# Side-chain preferences of a minibinder against a bAvd-like protein

The target is a bAvd-like domain-containing protein from Chroococcales. The site is a largely helical surface on which nonpolar side chains lie among charged and polar ones. The binder, an 81-residue minibinder, initially meets it through its first and third helices.

Target sequence: MLGNLIIKELYNLLDQLITAQYAKNKLSYLEPLNGRLQVMRYQTRLLFDFGLVSQKRYQYASQLINEIGRELGGWIKSQQGKKGQK

Starting binder: EISLKSLTELIINFVEEVAEAIEEEDDEEALDEIEEEAEEAAKKIAKKAKDGRLVRILLKPLIYFISIGVELKKKEIKANN

The predicted pose of the binder on its target:
Amino acid sequence: MLGNLIIKELYNLLDQLITAQYAKNKLSYLEPLNGRLQVMRYQTRLLFDFGLVSQKRYQYASQLINEIGRELGGWIKSQQGKKGQK
Amino acid sequence: EISLKSLTELIINFVEEVAEAIEEEDDEEALDEIEEEAEEAAKKIAKKAKDGRLVRILLKPLIYFISIGVELKKKEIKANN
């Protein structure tokens, strides 16, 4: 059950990232995705807290989510840089 | 572009099919086969997406979370048996 929720969140993330690639206003699709990543971090932590995955598996899963977050953040900054500075 | 759209559609279909197969499967050996087939499909997608940065960044997490999903399903089967 909880594992299917995480896979579903990854599916939703992919769907929104693809939508953003073809959208005129990419930021409106990209900025909410930080919240989805936070949901995934929480769900991954619950797997560890419930004893469903080892500490090593939890740490690597968290690392992968952080890598996605860094790429998303870079994409968001790239879109913001086209319209202004920050 | 058009090529990236086709590749991302392949990934979405792949993830949806794998998630459904894991959820419906009650046999641990069949779950291992699902995971192996998913890894092979992901590698084929990675070859096609050499120029797709988004695909390459997301492929490793997809494979890893599929393995977690299979592990969790196996534990669920054992708890019910």

All structures and binding effects described here are model predictions, and none should be taken as an experimental finding. Each mutant is built on, and compared with, the working design, meaning the best so far. Changes always refer to the binder, and target residues are identified as such.

## The third helix near target R57

The first mutant combines I68W and E76F. Binder I68 lightly touches target L47, V53, R57 and A61, while binder E76 grazes target M1. Once both changes are in the sequence, predicted affinity is far lower. No reliable pose emerges. Tryptophan may be too bulky for the space, although the two changes cannot be separated.

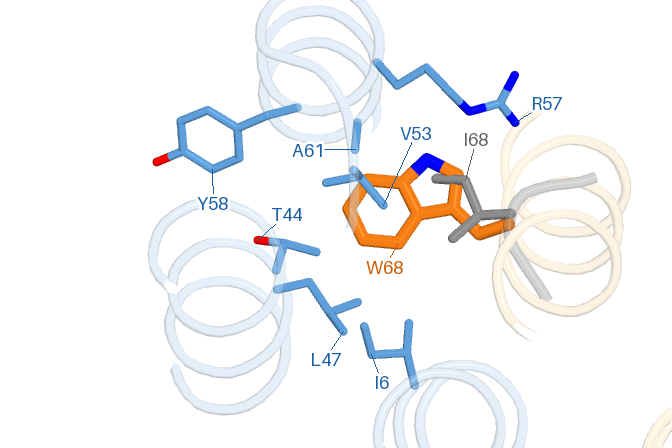
I68W beside target L47, V53, R57 and A61, with the old side chain gray, the new one orange and target residues blue. Dashes in these pictures mark polar contacts in a single prediction; the text goes by what most predictions agree on, which may be fewer bonds.

I57T and E71Q replace an isoleucine resting on target E71 and a glutamate salt-bridged to target R57. Computed against the working design, the pair is negative for binding. The threonine contacts target I68 and E71, and the glutamine hydrogen-bonds to target R57 and the target L52 backbone. Binder Y64 loses a hydrogen bond to that arginine. Neutral hydrogen bonds may be a poor substitute for the charge pair.

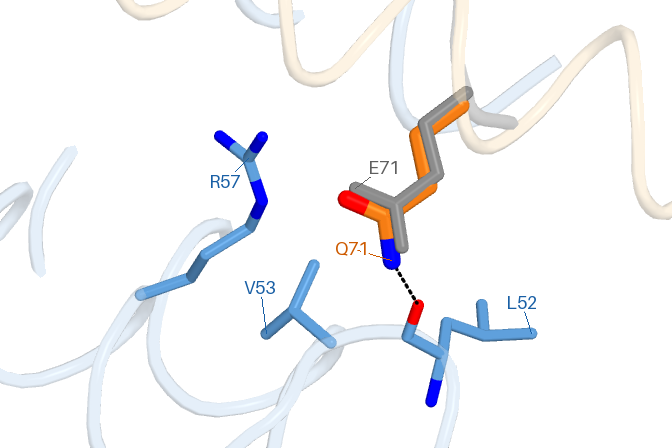
E71Q with target L52, V53 and R57.

## The first helix and its third-helix partners

I11Y alters a residue lying against target L14, and the accompanying I68Q alters the isoleucine near target L47. For this binder, the combination is predicted to hinder binding severely. The model cannot place the mutant with confidence. Both changes bring polar groups to nonpolar surroundings, so either could be responsible.

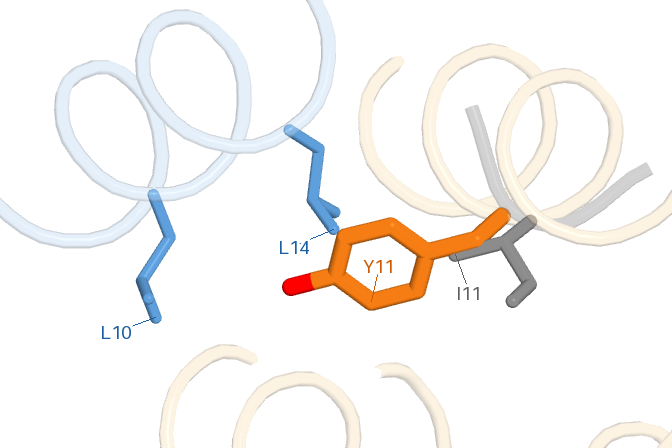
I11Y, laid onto the earlier pose, with target L10 and L14.

In E9K with E23Y, the first glutamate has no stable target contact and the second only brushes target N4. The modelled result is a loss relative to the working design. The lysine makes no lasting contact and the tyrosine still only brushes target N4, leaving the loss unexplained by the interface.

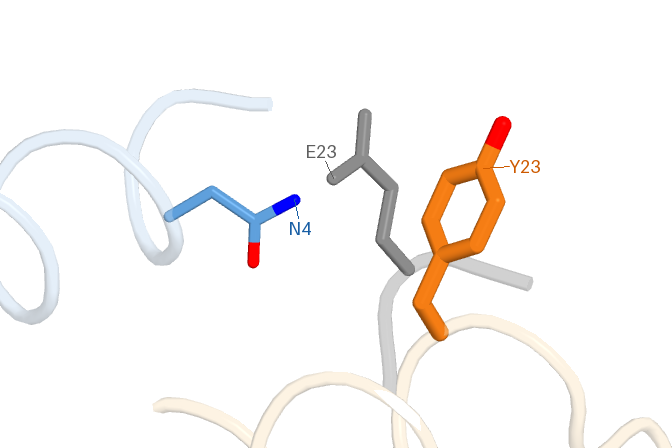
E23Y near target N4.

The next mutant carries L4F, E9R and L72N. Binder L4 grazes target Y22, binder E9 is free, and binder L72 sits on target L47 and L52. With these changes, expected affinity is lower. The pose is uncertain; removing a leucine from a hydrophobic patch is one possible cause among three.

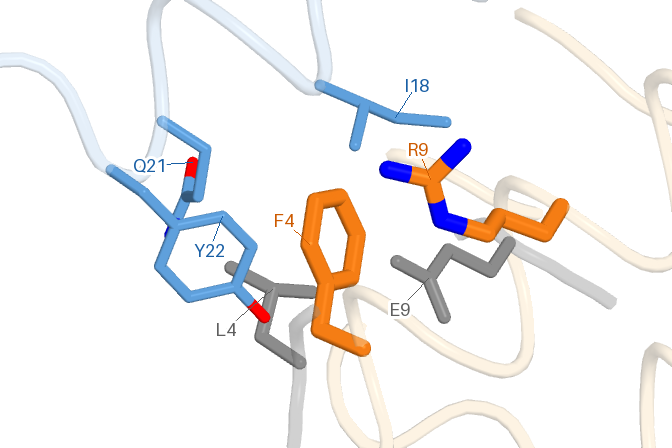
L4F and E9R, with target I18, Q21 and Y22.

## The third helix and the preceding loop

K60Y and S67V replace a lysine lying on target L64 and a serine hydrogen-bonded to target R57. The computed outcome is strongly positive for binding, and this mutant becomes the working design. The pose shifts, setting the tyrosine against target E67 and I68 and the valine against target R57 and Y60. Binder E35 gains a salt bridge to target R57, while binder I11 and L58 loosen from target L14. Broader nonpolar packing probably helps, but neither change can be credited alone.

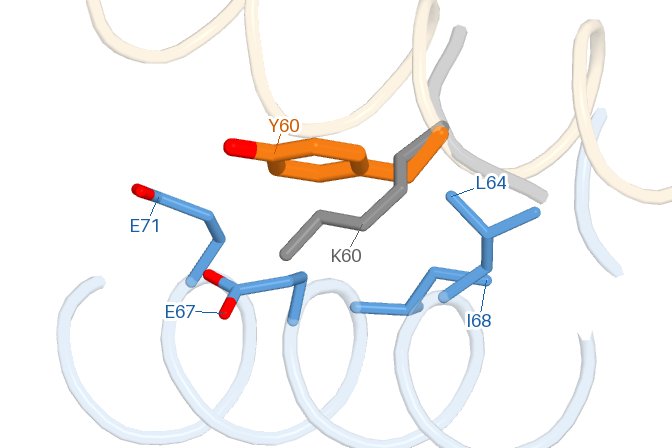
K60Y, with the old binder laid onto the new pose, beside target L64, E67, I68 and E71.

D51Y and E71K alter a loop aspartate just reaching target Q21 and the glutamate that contacts target V53 and pairs with target R57. Together they are predicted to hinder binding greatly. No dependable pose results. Lysine would face a like charge in the arginine, a plausible penalty, though the tyrosine may contribute.

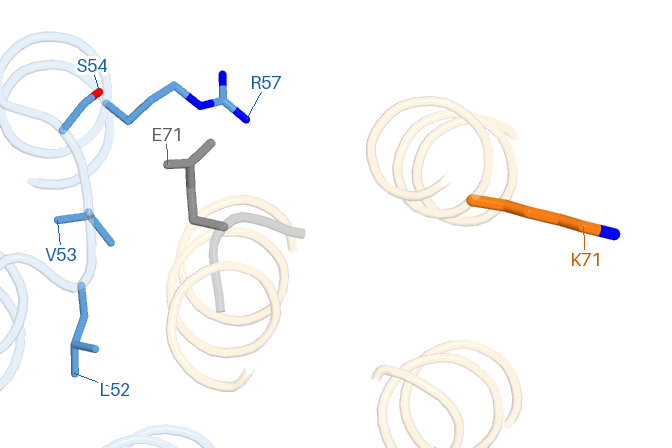
E71K, laid onto the earlier pose, with target L52, V53, S54 and R57.

K50R changes a loop lysine with no persistent target contact. Modelled binding shows parity with the working design, which is retained. The arginine also finds no partner, as is reasonable for an exposed position that keeps its charge.

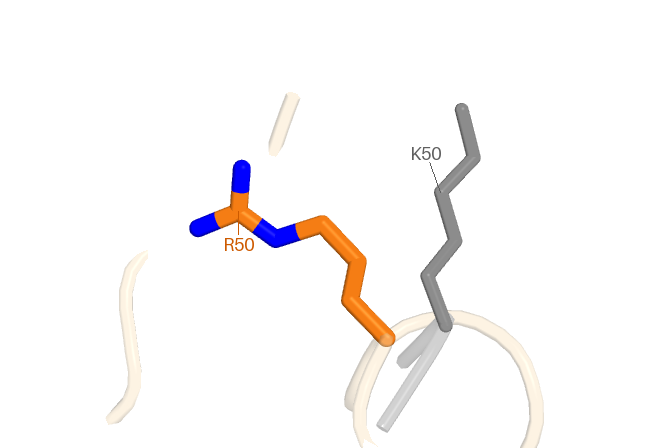
K50R, with no target residue close enough to be drawn.

I68Q now appears alone, replacing an isoleucine that in this pose packs against target L47. Once it is in the sequence, predicted affinity is far lower. The glutamine contacts target A61 instead, and binder L72 picks up target L47. This isolated change suggests that the recess suits a polar amide poorly; read alongside the tryptophan mutant, it points to a nonpolar side chain of moderate size.

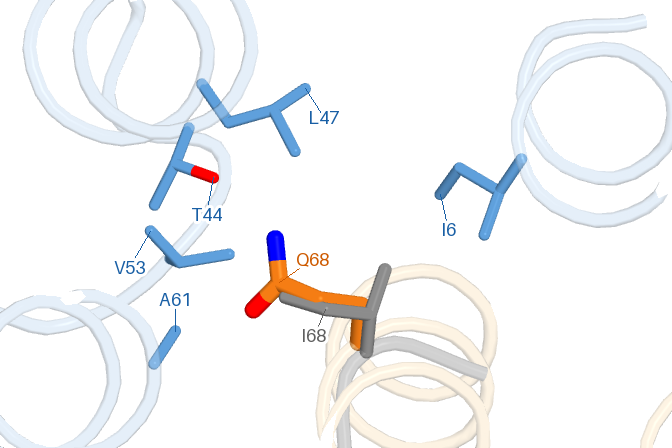
I68Q among target I6, T44, L47, V53 and A61.

R53Y, Y60K and I63L come together. Binder R53 forms a salt bridge with target E71, binder Y60 covers target E67 and I68, and binder I63 meets target Y60 and L64. The computed outcome is strongly negative for binding. The pose moves: the new tyrosine hydrogen-bonds to target E71, the lysine returns to target L64, and the leucine has no stable partner. The salt bridges from binder E35 and R56 also disappear. The mutant may be undoing the earlier repositioning, with no single change demonstrably responsible.

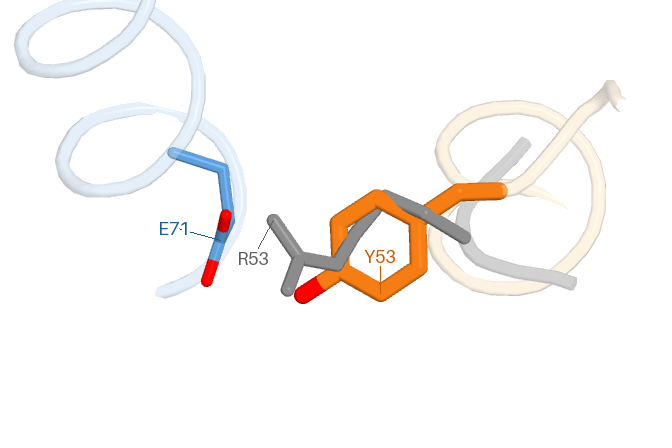
R53Y near target E71, with the old binder laid onto the new pose.

L58K and Y60V replace a leucine loosely touching target L14 and I18 and the tyrosine over target E67 and I68. The pair is expected to hinder binding. The lysine hydrogen-bonds to target Q21 and the valine reaches target L64, E67 and I68, but binder V15, I63 and V67 each lose a packing contact. A charge near nonpolar residues, or the missing ring, could account for the loss.

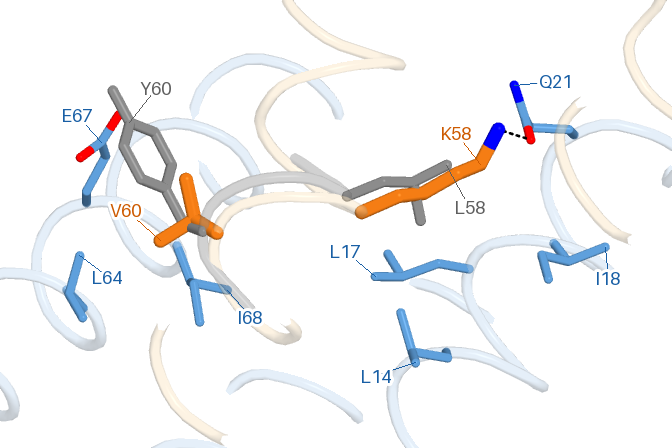
Y60V and L58K with target L14, I18, Q21, L64, E67 and I68.

## The rim around target Q21 and Y22

K5E reverses the charge of a residue that rests on target Y22 and shares a backbone-mediated hydrogen bond with it. Predicted binding is on a par with the working design, and the change is not kept. The glutamate makes no stable contact, suggesting that the lysine's interactions contribute little.

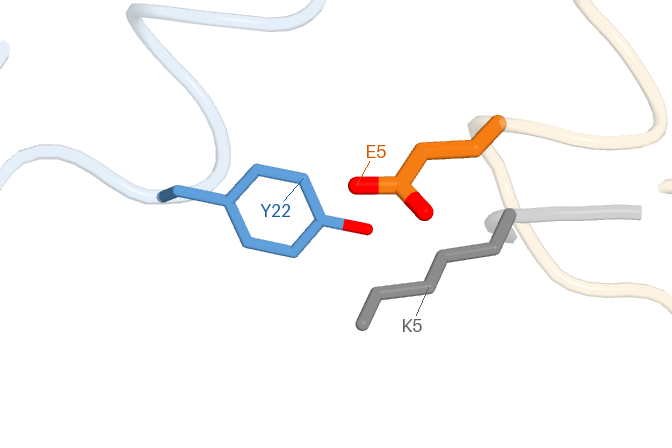
K5E near target Y22.

Another mutant joins L4K, K50R and R53Y. Binder L4 now contacts target Q21 and Y22, binder K50 is free, and binder R53 pairs with target E71. With all three in the sequence, predicted affinity is higher, and the mutant becomes the working design. The lysine hydrogen-bonds to target T19 and lies along target Y22, while the arginine remains unengaged. The tyrosine rests on target G74, W75 and S78 and hydrogen-bonds to the glycine backbone, where the absence of a side chain presumably leaves room for a ring. Binder L7 and I11 also reach target I18. Since K50R alone was neutral, the other two are likelier contributors, though R53Y has also appeared in a losing combination.

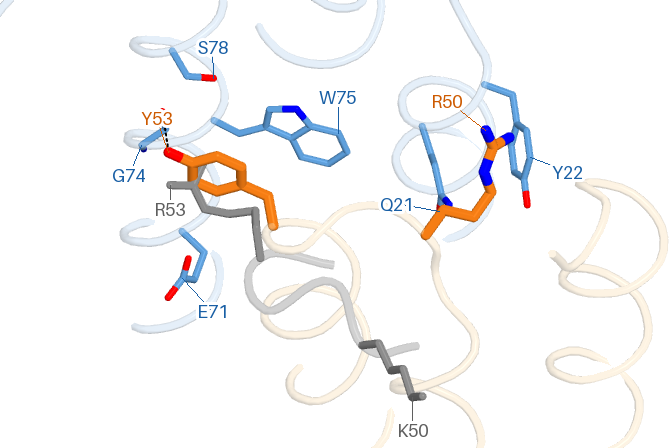
R53Y and K50R with target Q21, Y22, E71, G74, W75 and S78.

D51N, V67S and E71D alter the aspartate now against target Q21, the valine on target R57 and Y60, and the glutamate paired with target R57. The computed outcome is negative for binding. The asparagine hydrogen-bonds to target Q21 and the serine to target R57, while the new aspartate keeps the salt bridge and adds hydrogen bonds to target S54. However, binder K74 comes close to the like-charged target R57, and binder F65 leaves target I7. The added hydrogen bonds apparently fail to offset the repulsion and lost packing.

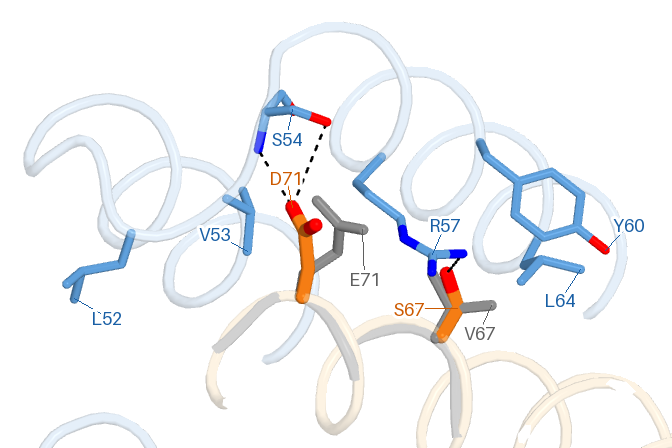
E71D and V67S with target V53, S54, R57 and Y60.

D51S, by itself, shortens the loop residue lying against target Q21. It is predicted to be binding-neutral and is not carried forward. The serine only skims that glutamine, and binder Y60 gains contact with target E71. The acidic side chain seems dispensable at this stage.

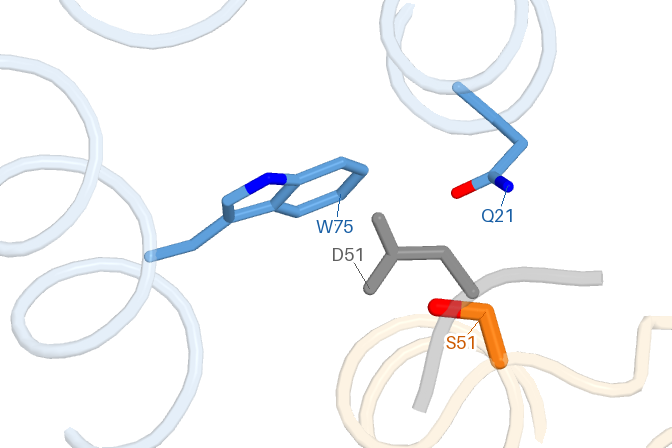
D51S near target Q21 and W75.

## Along the third helix

A49K, L54Y and Y64R affect a free loop alanine, a leucine against target L17, Q21 and W75, and a tyrosine enclosed by target I6, M40, A61, L64 and I65 that hydrogen-bonds to target T44. The modelled result is a large loss relative to the working design. No trustworthy pose is obtained. Burying a charge in the tyrosine's pocket is probably costly, and a ring at position 54 may add crowding.

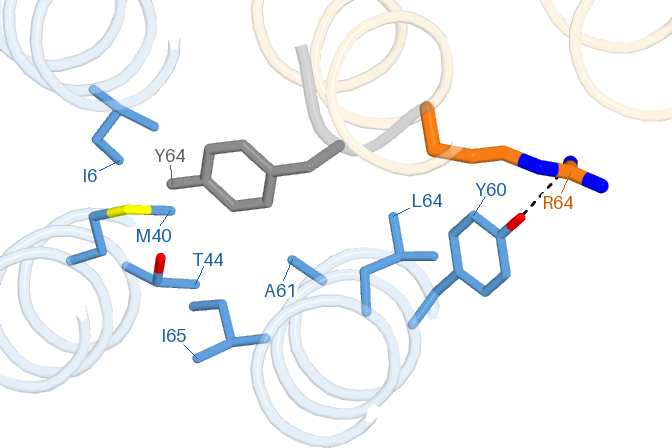
Y64R among target I6, M40, T44, A61, L64 and I65.

P61A replaces a proline within the helix that packs against target L13, L14 and I68. Once alanine is in the sequence, predicted affinity is higher, and this becomes the working design. The alanine only lightly touches target L10, L14 and I68, but binder R50 and D51 gain backbone hydrogen bonds with target Q21, and binder D51 settles on target W75. Proline lacks the amide hydrogen needed for helical hydrogen bonding, so its removal may relax the helix and seat the preceding loop better.

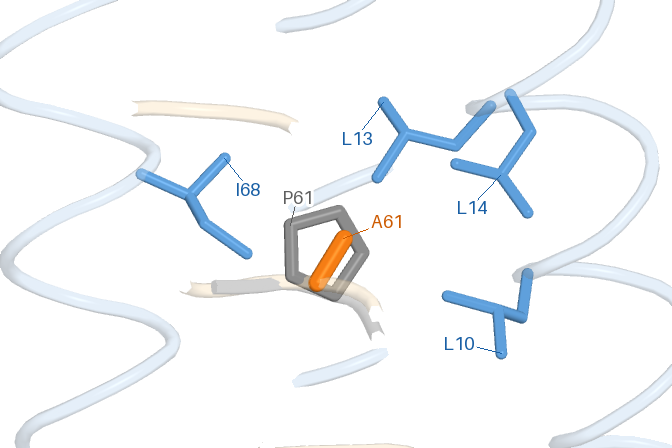
P61A with target L10, L13, L14 and I68.

F65L, I68T and E71L replace the phenylalanine on target I7 and L10, the isoleucine on target L47, and the glutamate paired with target R57. The computed outcome is strongly negative for binding. Binder L65 retains only target L10, the threonine still meets target L47, and binder L71 forms no salt bridge. Hydrogen bonds from the binder's N-terminus to target T19 and Y22 also vanish. Reduced hydrophobic bulk and the missing charge may both contribute.

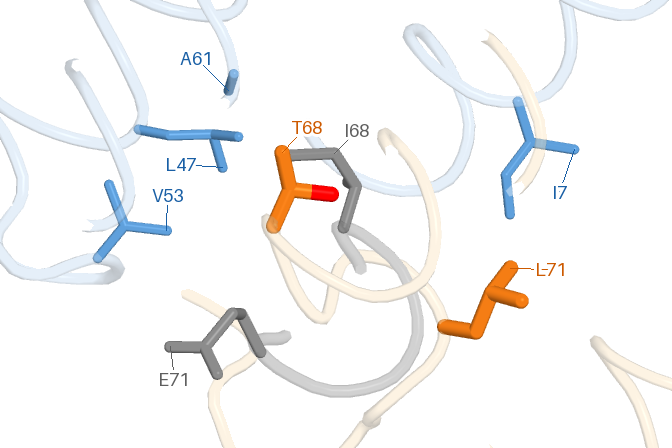
E71L and I68T, with the old binder laid onto the new pose, near target I7, L47, V53 and A61.

Y64S and K75Q replace the pocket tyrosine and a lysine that rests on target L52 and hydrogen-bonds to the target G51 backbone. They are predicted to hinder binding severely. The serine makes only glancing contacts, the glutamine keeps the packing without the hydrogen bond, and binder I68 leaves target L47. An underfilled pocket is the likeliest explanation, although the serine is not tested alone.

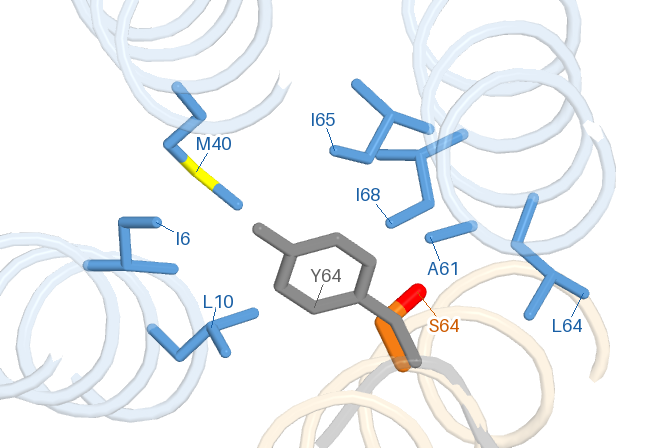
Y64S among target I6, L10, M40, A61, L64, I65 and I68.

## What the target asks of a binder

The best design carries L4K, K50R, R53Y, K60Y, P61A and S67V. It is predicted to bind far better than the starting design, with a confidently modelled interface.

Final binder: EISKKSLTELIINFVEEVAEAIEEEDDEEALDEIEEEAEEAAKKIAKKARDGYLVRILLYALIYFIVIGVELKKKEIKANN

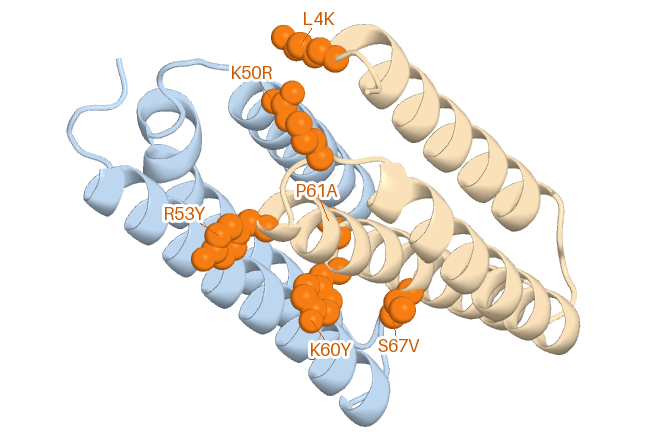
The final complex, with the target pale blue, the binder pale orange and side chains that differ from the start as orange spheres.

The predictions favor a continuous nonpolar face on the binder's third helix. Binder position 64 suits a tyrosine that fills the pocket and reaches target T44, and position 68 a medium-sized aliphatic residue against target L47. Binder L54, I57, F65 and L72 extend this face. Tyrosine at position 60 with valine at 67 is favored as a pair, and alanine is preferred to proline at 61.

At the edges, the predictions favor glutamate at binder position 71, opposite target R57. Binder Y53 against target G74 and W75, and binder K4 near target T19 and Y22, are supported in combination. Binder positions 5, 50 and 51 tolerate the single substitutions tried.

The models argue against polar or oversized residues at position 68, small or charged ones at 64, loss of the glutamate at 71, and trading nonpolar packing for extra hydrogen bonds. Of these cautions, only the one against glutamine at 68 rests on an isolated change.